The starting design was an antibody Fv set against a mostly helical face of hemerythrin from a Gammaproteobacteria bacterium. All structures and mutation effects here were computed, not measured.

Target: MPLVEWTDELVVGVPAIDNAHREFVDLLNALPEAPPEEFRRLFARLAEHTREHFAEEEQLMERSAFPVTAVHKAEHERVLAELEEVLQQLERDDIEGAREYVREQLSAWFVLHRNTMDYVTAVHIQRTLG

Starting design: VH: QVQLLESGAVLARPGTSVKISCKASGFGNHLYVIHWVKQRPGQGLEWIGGNDPYKKYIMYDPKFQGRVTITADTSTSTVFMELSSLRSEDTAVYYCARDQDGVLKYWGQGTLVTVSS VL: DIQMTQSPSSLSASVGDRVTITCKASQDLEGIISWYQQKPEKAPKSLIYYTDNLVDGVPSRFSGSGSGTDYTLTISSLQPEDFATYYCLQFLLDPNTFGGGTKVEIK

Predicted complex (target, then binder):
């Protein structure tokens, strides 16, 4: 069973955001059953992808003058710092701690963040740049 | 499990300062913005401010400007709020709350500060 | 600052009643509003975030709606544990602002 099942309800309607979210979900779902070396590689790729996605989304927020850009960017920074701490755990061979983080925290965070902050951001972007 | 534990009740004299702590337990809690909310007896909720750990940025309501200092100790996952030049209207319960996407889902139990004349 | 006008300030209701609480903002919030419940001597509890998203574990009799400057919290069938004070919070702009609160009392 995937950690996050991709459905049309996850689409926010901004192609750049939706494409990045699809790739994030694919990486997220591949992690729980990955052997240790593959887990390290996939998690590192997920972290890199997330950084790139947040940067692109932040550019859209700035151009659309999204009023809560500061709050949204702060959440992005928090998540990136969290991912970095997990990368450090992986360098110390704490694979099971990283699996628990992916399964319990990161997957739940994505659904909540997409349903709330990303949704209102996408609506605002479409209204102003669309 | 996320838990925010605040320091104990304080009796203070006018003109002095008080420093309240909020200790967060759980993975990554030192990374979150912690907000502070005031509630006078029988009154509503009033936002004071919050500390952004990445920008060294303190967001606060201008009416507390110059009297509120919010700091953090990341090694202990503890955030502090110091309120100076205490007045009788500062008698209140002070809550800390953890921010996620602007939502304050986790709250401390509240710290009663009593400013006696 | 965004001003939040919450009404009514208090109401009396019976178990089973439908209760409606409103918040009006001084400007368009773009749905960036949340609702909190507070019982005496307890910390606030989050009920609804981003207009109409129910916090996990909150009973489905609670719902949120609205757009622009006008937002509503509805309790479809009031239960004994719902007697409390309710607050809206805008977090569109700093300073974040709470509504004045609505105390829901037993009739």
């Amino acid at each position: 069973m995937p950690l996050v099942e991709w459905t049309d309800e996850l689409v926010v309607g901004v192609p750049a955001i939706d494409n990045a979210h699809r790739e994030f979900v694919d990486l997220l779902n591949a992690l729980p059953e990955a052997p240790p070396e593959e887990f390290r590689r996939l998690f590192a790729r997920l972290a890199e992808h997330t950084r790139e996605h947040f940067a692109e989304e932040e550019q859209l927020m700035e151009r659309s003058a999204f009023p809560v850009t500061a709050v949204h960017k702060a959440e992005h920074e928090r998540v990136l710092a969290e991912l970095e701490e997990v990368l450090q755990q992986l360098e110390r061979d704490d694979i099971e701690g990283a699996r628990e983080y992916v399964r319990e925290q990161l997957s739940a965070w994505f659904v909540l963040h997409r349903n709330t902050m990303d949704y209102v951001t996408a609506v605002h972007i479409q209204r102003t740049l669309g | 499990q996320v838990q925010l534990l605040e320091s104990g009740a304080v009796l203070a004299r006018p003109g002095t300062s008080v420093k309240i702590s909020c200790k967060a337990s759980g993975f990554g809690n030192h990374l979150y913005v912690i907000h502070w909310v005031k509630q006078r007896p029988g009154q509503g909720l009033e936002w004071i401010g919050g500390n952004d750990p990445y920008k060294k940025y303190i967001m606060y309501d201008p009416k507390f400007q110059g009297r509120v200092t919010i700091t953090a100790d990341t090694s202990t996952s503890t955030v502090f709020m110091e309120l100076s030049s205490l007045r009788s209207e500062d008698t209140a319960v002070y809550y800390c709350a953890r921010d996620q996407d602007g939502v304050l889902k986790y709250w401390g139990q509240g710290t009663l500060v009593t400013v006696s004349s | 600052d965004i001003q939040m006008t919450q009404s009514p300030s208090s109401l009396s209701a019976s178990v089973g009643d439908r209760v409606t609480i409103t918040c009006k903002a001084s400007q368009d919030l773009e749905g960036i509003i949340s609702w909190y419940q507070q019982k005496p001597e307890k910390a606030p509890k989050s009920l609804i975030y981003y207009t109409d998203n129910l916090v996990d574990g909150v009973p489905s009799r609670f719902s949120g709606s609205g757009s622009g400057t006008d937002y509503t919290l509805t309790i479809s069938s009031l239960q004994p544990e719902d007697f409390a004070t309710y607050y809206c919070l805008q977090f569109l702009l700093d300073p974040n602002t709470f509504g004045g609160g609505t105390k829901v009392e037993i009739k």

Residues are numbered sequentially along each chain, not by an antibody scheme. In CDR-H1, heavy Phe27, His30, Leu31 and Tyr32 lay along the target helix carrying Arg78, Glu82 and Glu85, while heavy Asp101 in CDR-H3 reached target His113. The light chain covered the target loop from Phe66 to Val68 and a helical stretch from Leu112 to Arg127.

## Candidate 1: light Y50W

Light Y50W was worth a look, because it sharply impaired predicted binding relative to the starting design, the first reference. Light Tyr50 in CDR-L2 had rested against target Thr116, Met117 and Val120. With tryptophan, the antibody could not be placed reliably, perhaps because the larger ring did not fit.

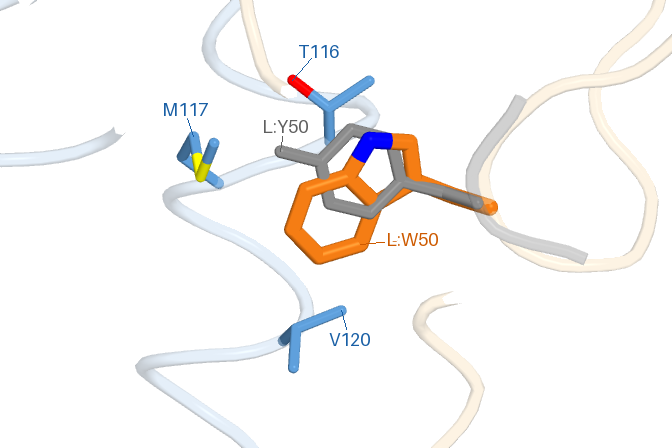
Light Y50W, with the old side chain in gray, the new one in orange, and target Thr116, Met117 and Val120 in blue. Here and below, any dashes link polar atoms that lie close in one sampled model; only those that persist from model to model count as bonds in the text.

## Candidate 2: heavy Q100L

The heavy Q100L variant was predicted to bind far less strongly. Heavy Gln100 in CDR-H3 had only grazed target Glu75, Arg78, Trp109 and Leu112, yet leucine left the binding orientation uncertain. Such faint contacts did not explain so large a loss.

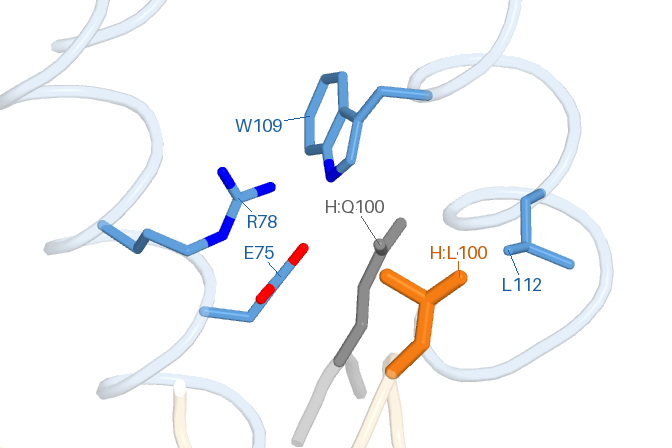
Heavy Q100L with target Glu75, Arg78, Trp109 and Leu112.

## Candidate 3: heavy F27L and D52Q

With heavy F27L and D52Q, one would expect much weaker binding than the reference. Heavy Phe27 had touched target Glu82, Tyr101 and Gln105, and heavy Asp52 in CDR-H2 had sat near the similarly charged target Glu77. No reliable complex emerged. Losing the ring may have outweighed any relief of repulsion, but neither mutation was tested alone.

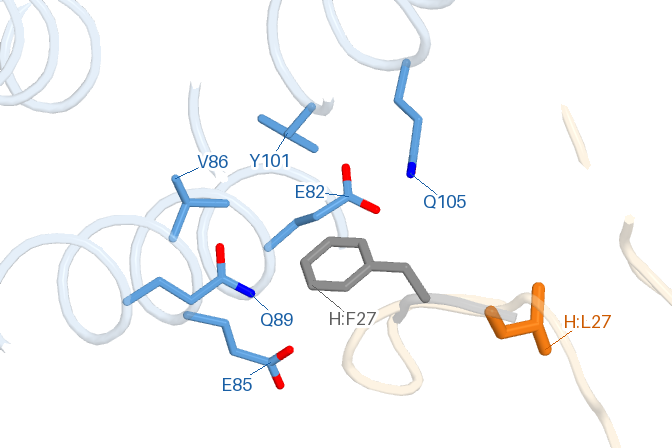
Heavy F27L laid onto the earlier design's pose, with target residues including Glu82, Tyr101 and Gln105.

## Candidate 4: heavy G28M and light L92F

Pairing heavy G28M with light L92F improved predicted binding, and this candidate became the reference. Heavy Gly28 in CDR-H1 had made no lasting contact, whereas methionine reached target Glu82 and Glu85. In CDR-L3, light Phe92 kept leucine's contact with target Pro67 and added Val68.

Heavy Tyr32 also gained a hydrogen bond to target Glu82, while light Ile32 lost target Phe66 and light Tyr50 lost target Met117. Either larger side chain could have helped by covering more surface.

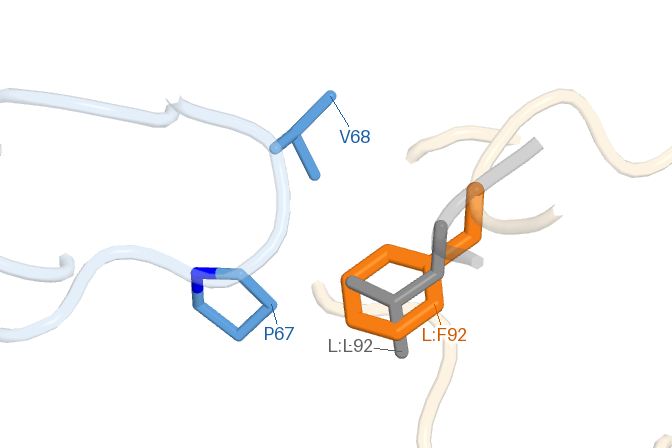
Light L92F with target Pro67 and Val68.

## Candidate 5: light Y49P

The light Y49P variant bound more strongly in the prediction and became the reference. Light Tyr49, a framework residue just before CDR-L2, had leaned on target Leu112 and Thr116, and proline made no consistent contact. However, light Ile32 and Tyr50 regained their lost partners, and heavy Asp101 added a backbone hydrogen bond to target Glu75. Removing the bulky ring may have let the surrounding loops settle better.

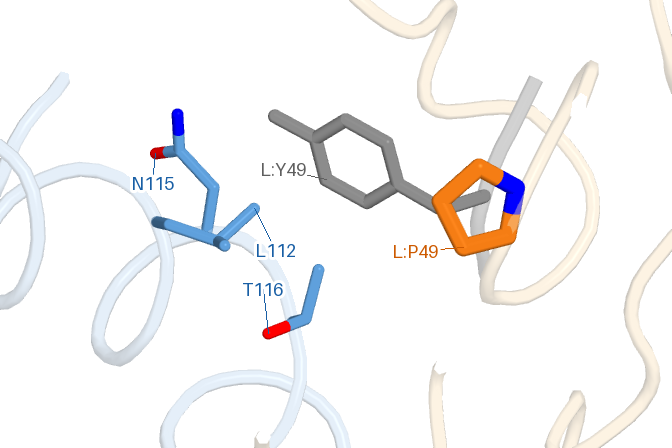
Light Y49P with target Leu112, Asn115 and Thr116.

## Candidate 6: heavy L31I and light F92D

Heavy L31I with light F92D would be expected to bind far more weakly than the reference. Heavy residue 31 traded target Ala81 for Arg78 while keeping Glu82. Light residue 92 moved from target Pro67 to Val68, and light Ile32 lost target Phe66 and Val120. A charge beside this nonpolar loop was a plausible cause, though the heavy mutation may have contributed.

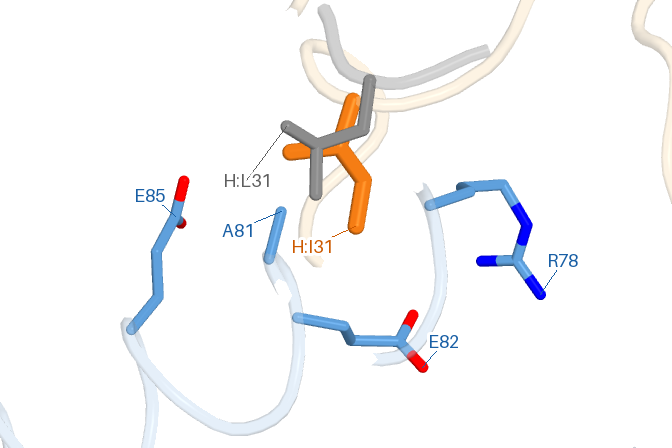
Heavy L31I with target Arg78, Ala81, Glu82 and Glu85.

## Candidate 7: heavy D101L and light Y50T

Heavy D101L with light Y50T merited attention, because it greatly impaired modelled binding. Heavy Leu101 touched target Trp109 and Leu112 but lacked the earlier hydrogen bonds to target Glu75 and His113. Light Thr50 hydrogen-bonded to the backbone of target Asn115 but no longer reached Met117 or Val120. The new contacts, including a salt bridge from heavy Asp52 to target Arg78, apparently could not compensate.

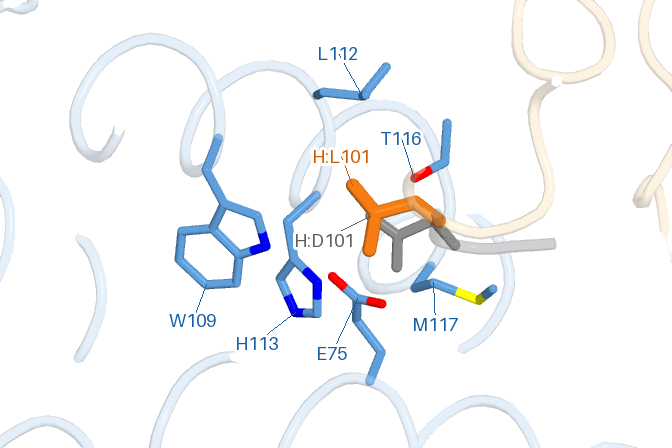
Heavy D101L with target residues including Glu75, Trp109, Leu112 and His113.

## Candidate 8: light F92Q

The light F92Q variant was computed to bind less strongly. Glutamine still touched target Pro67, as phenylalanine had, so the difference probably lay in the quality of that contact. An aromatic face can stack against a proline ring better than a flexible, polar side chain can.

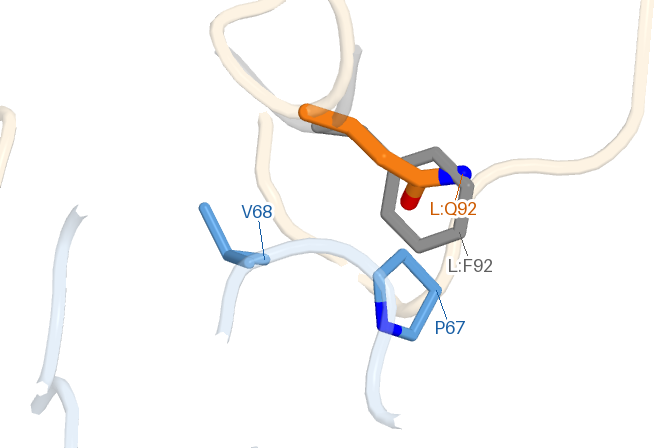
Light F92Q with target Pro67 and Val68.

## Candidate 9: heavy Y32E and light F92L

One would expect heavy Y32E with light F92L to bind more weakly than the reference. Heavy Tyr32 had hydrogen-bonded to target Arg78 and Glu82. Glutamate held neither, and neighboring heavy Leu31 lost its contacts too. Light Leu92 still met target Pro67, so the contacts pointed toward the heavy mutation without isolating it.

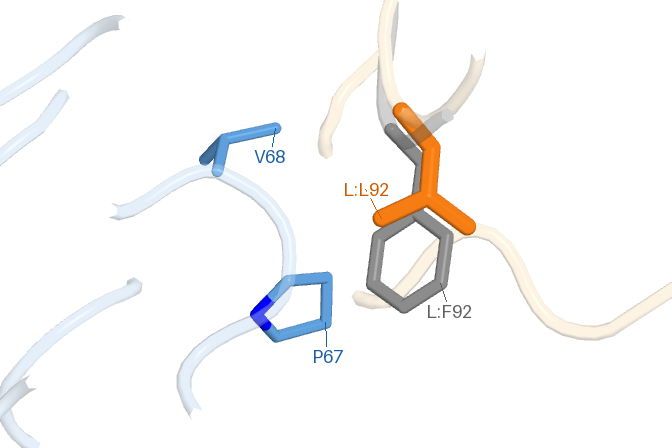
Light F92L with target Pro67 and Val68.

## Candidate 10: heavy M28N and light E30W

Combining heavy M28N with light E30W severely impaired predicted binding and gave no dependable placement. Heavy Met28 had lain against target Glu82 and Glu85, and light Glu30 in CDR-L1 had hydrogen-bonded to target His124. Shortening the former or replacing the latter with a bulky, uncharged ring could each have been costly.

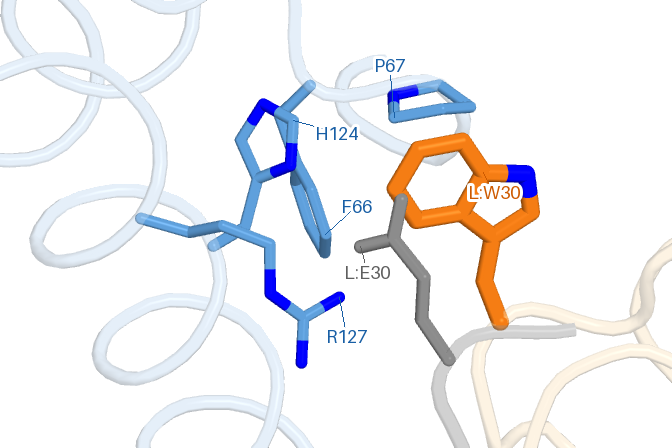
Light E30W with target Phe66, Pro67, His124 and Arg127.

## Candidate 11: heavy V103I and light F92Y

The variant with heavy V103I and light F92Y was predicted to bind more strongly and became the reference. Heavy Val103 in CDR-H3 had lacked a stable partner, while isoleucine, one carbon larger, reached target Leu112. Light Tyr92 kept an aromatic ring against target Pro67. The added nonpolar contact offered a reasonable explanation, although either mutation might have helped. The gain came despite heavy Asp99 now sitting near the similarly charged target Glu75.

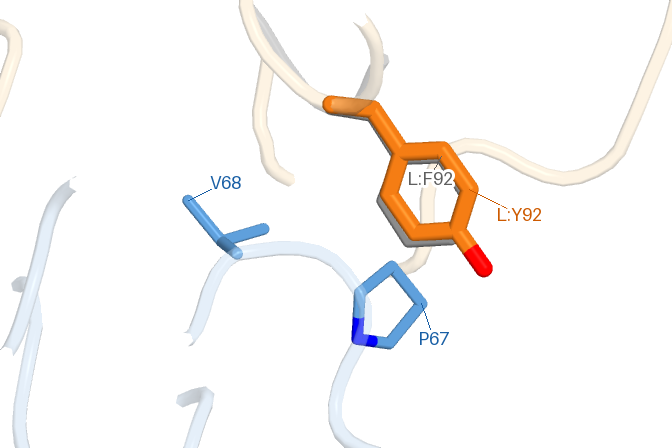
Light F92Y with target Pro67 and Val68.

## Candidate 12: heavy Y32Q and I103V

Heavy Y32Q with I103V would be expected to bind less tightly than this reference. Heavy Gln32 kept neither of tyrosine's hydrogen bonds to target Arg78 and Glu82, and returning to valine gave up target Leu112. Polarity alone seemed unable to replace tyrosine's reach and flat ring, though the two losses could not be separated.

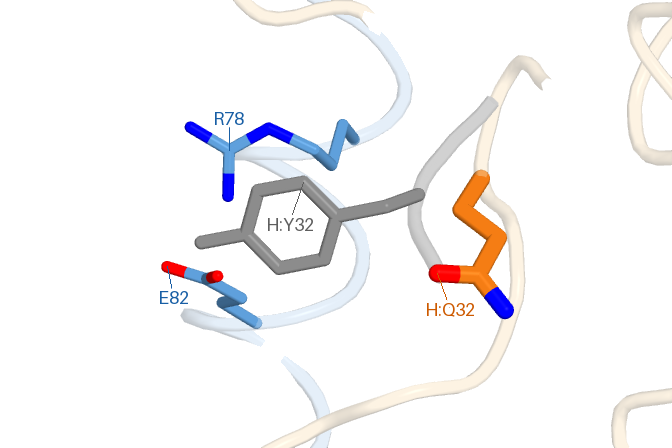
Heavy Y32Q with target Arg78 and Glu82.

## Candidate 13: heavy I103T and light N53H

Heavy I103T with light N53H was worth examining, because it impaired computed binding. The smaller, polar heavy Thr103 lost target Leu112. In CDR-L2, light His53 kept asparagine's contact with target Thr116 and added Asn115. This again suggested a preference for a longer nonpolar side chain at heavy position 103, but histidine could also have carried a cost.

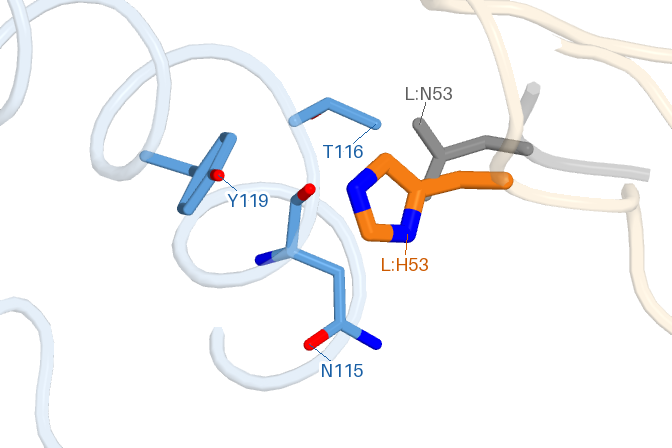
Light N53H with target Asn115, Thr116 and Tyr119.

## Candidate 14: heavy D101H

The heavy D101H variant bound far less strongly in the prediction. Histidine removed a negative charge near target Glu75, kept a hydrogen bond to His113, and reached Trp109 and Leu112. But the backbone hydrogen bond to target Glu75 disappeared, light Tyr50 lost target Met117, and light Asn53 lost target Thr116. Aspartate's compact fit apparently mattered more than the nearby repulsion.

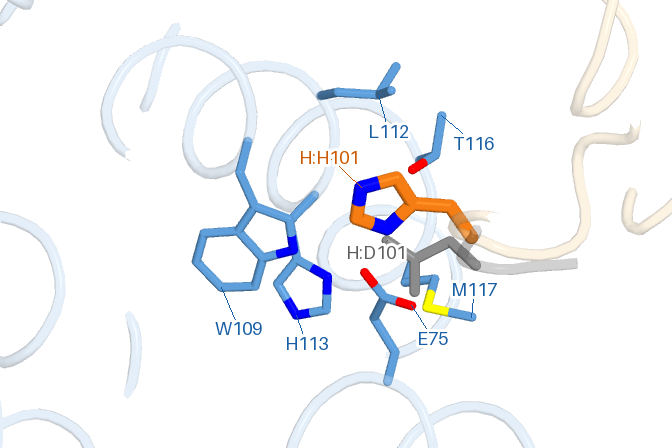
Heavy D101H with target residues including Glu75, Trp109, Leu112 and His113.

## The resulting design

Candidate 11 was the best overall, with far better predicted binding than the start. It carried heavy G28M and V103I, and light Y49P and L92Y.

Final design: VH: QVQLLESGAVLARPGTSVKISCKASGFMNHLYVIHWVKQRPGQGLEWIGGNDPYKKYIMYDPKFQGRVTITADTSTSTVFMELSSLRSEDTAVYYCARDQDGILKYWGQGTLVTVSS VL: DIQMTQSPSSLSASVGDRVTITCKASQDLEGIISWYQQKPEKAPKSLIPYTDNLVDGVPSRFSGSGSGTDYTLTISSLQPEDFATYYCLQFYLDPNTFGGGTKVEIK

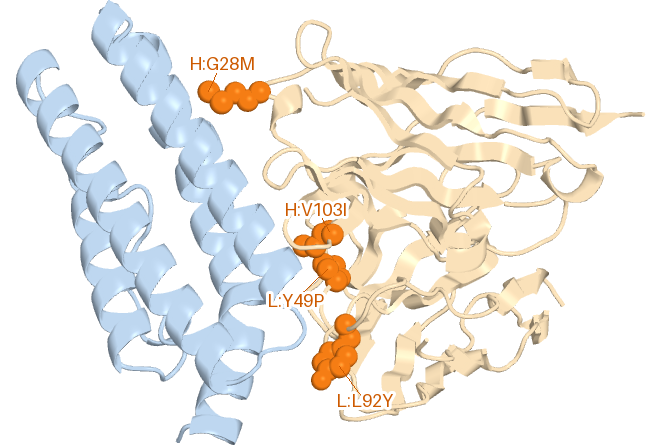
The whole final complex, with the target in pale blue, the binder in pale orange, and side chains that differ from the start as orange spheres.

On the heavy chain, the predictions favored Tyr32 hydrogen-bonding to target Arg78 and Glu82, with aromatic Phe27 and long, nonpolar Met28 nearby. They also favored compact Asp101 between target Glu75 and His113, and nonpolar Ile103 reaching target Leu112. On the light chain, they favored an aromatic residue 92 against target Pro67, Tyr50 across target Thr116, Met117 and Val120, proline over tyrosine at 49, and acidic Glu30 beside target His124 and Arg127.

Single mutations gave the clearest warnings, against tryptophan at light 50, glutamine at light 92, leucine at heavy 100 and histidine at heavy 101. Paired mutations argued more tentatively against a charge at light 92, or shorter side chains at heavy 28, 32 and 103. Overall, the predictions favored adding nonpolar contact while keeping the existing hydrogen bonds intact.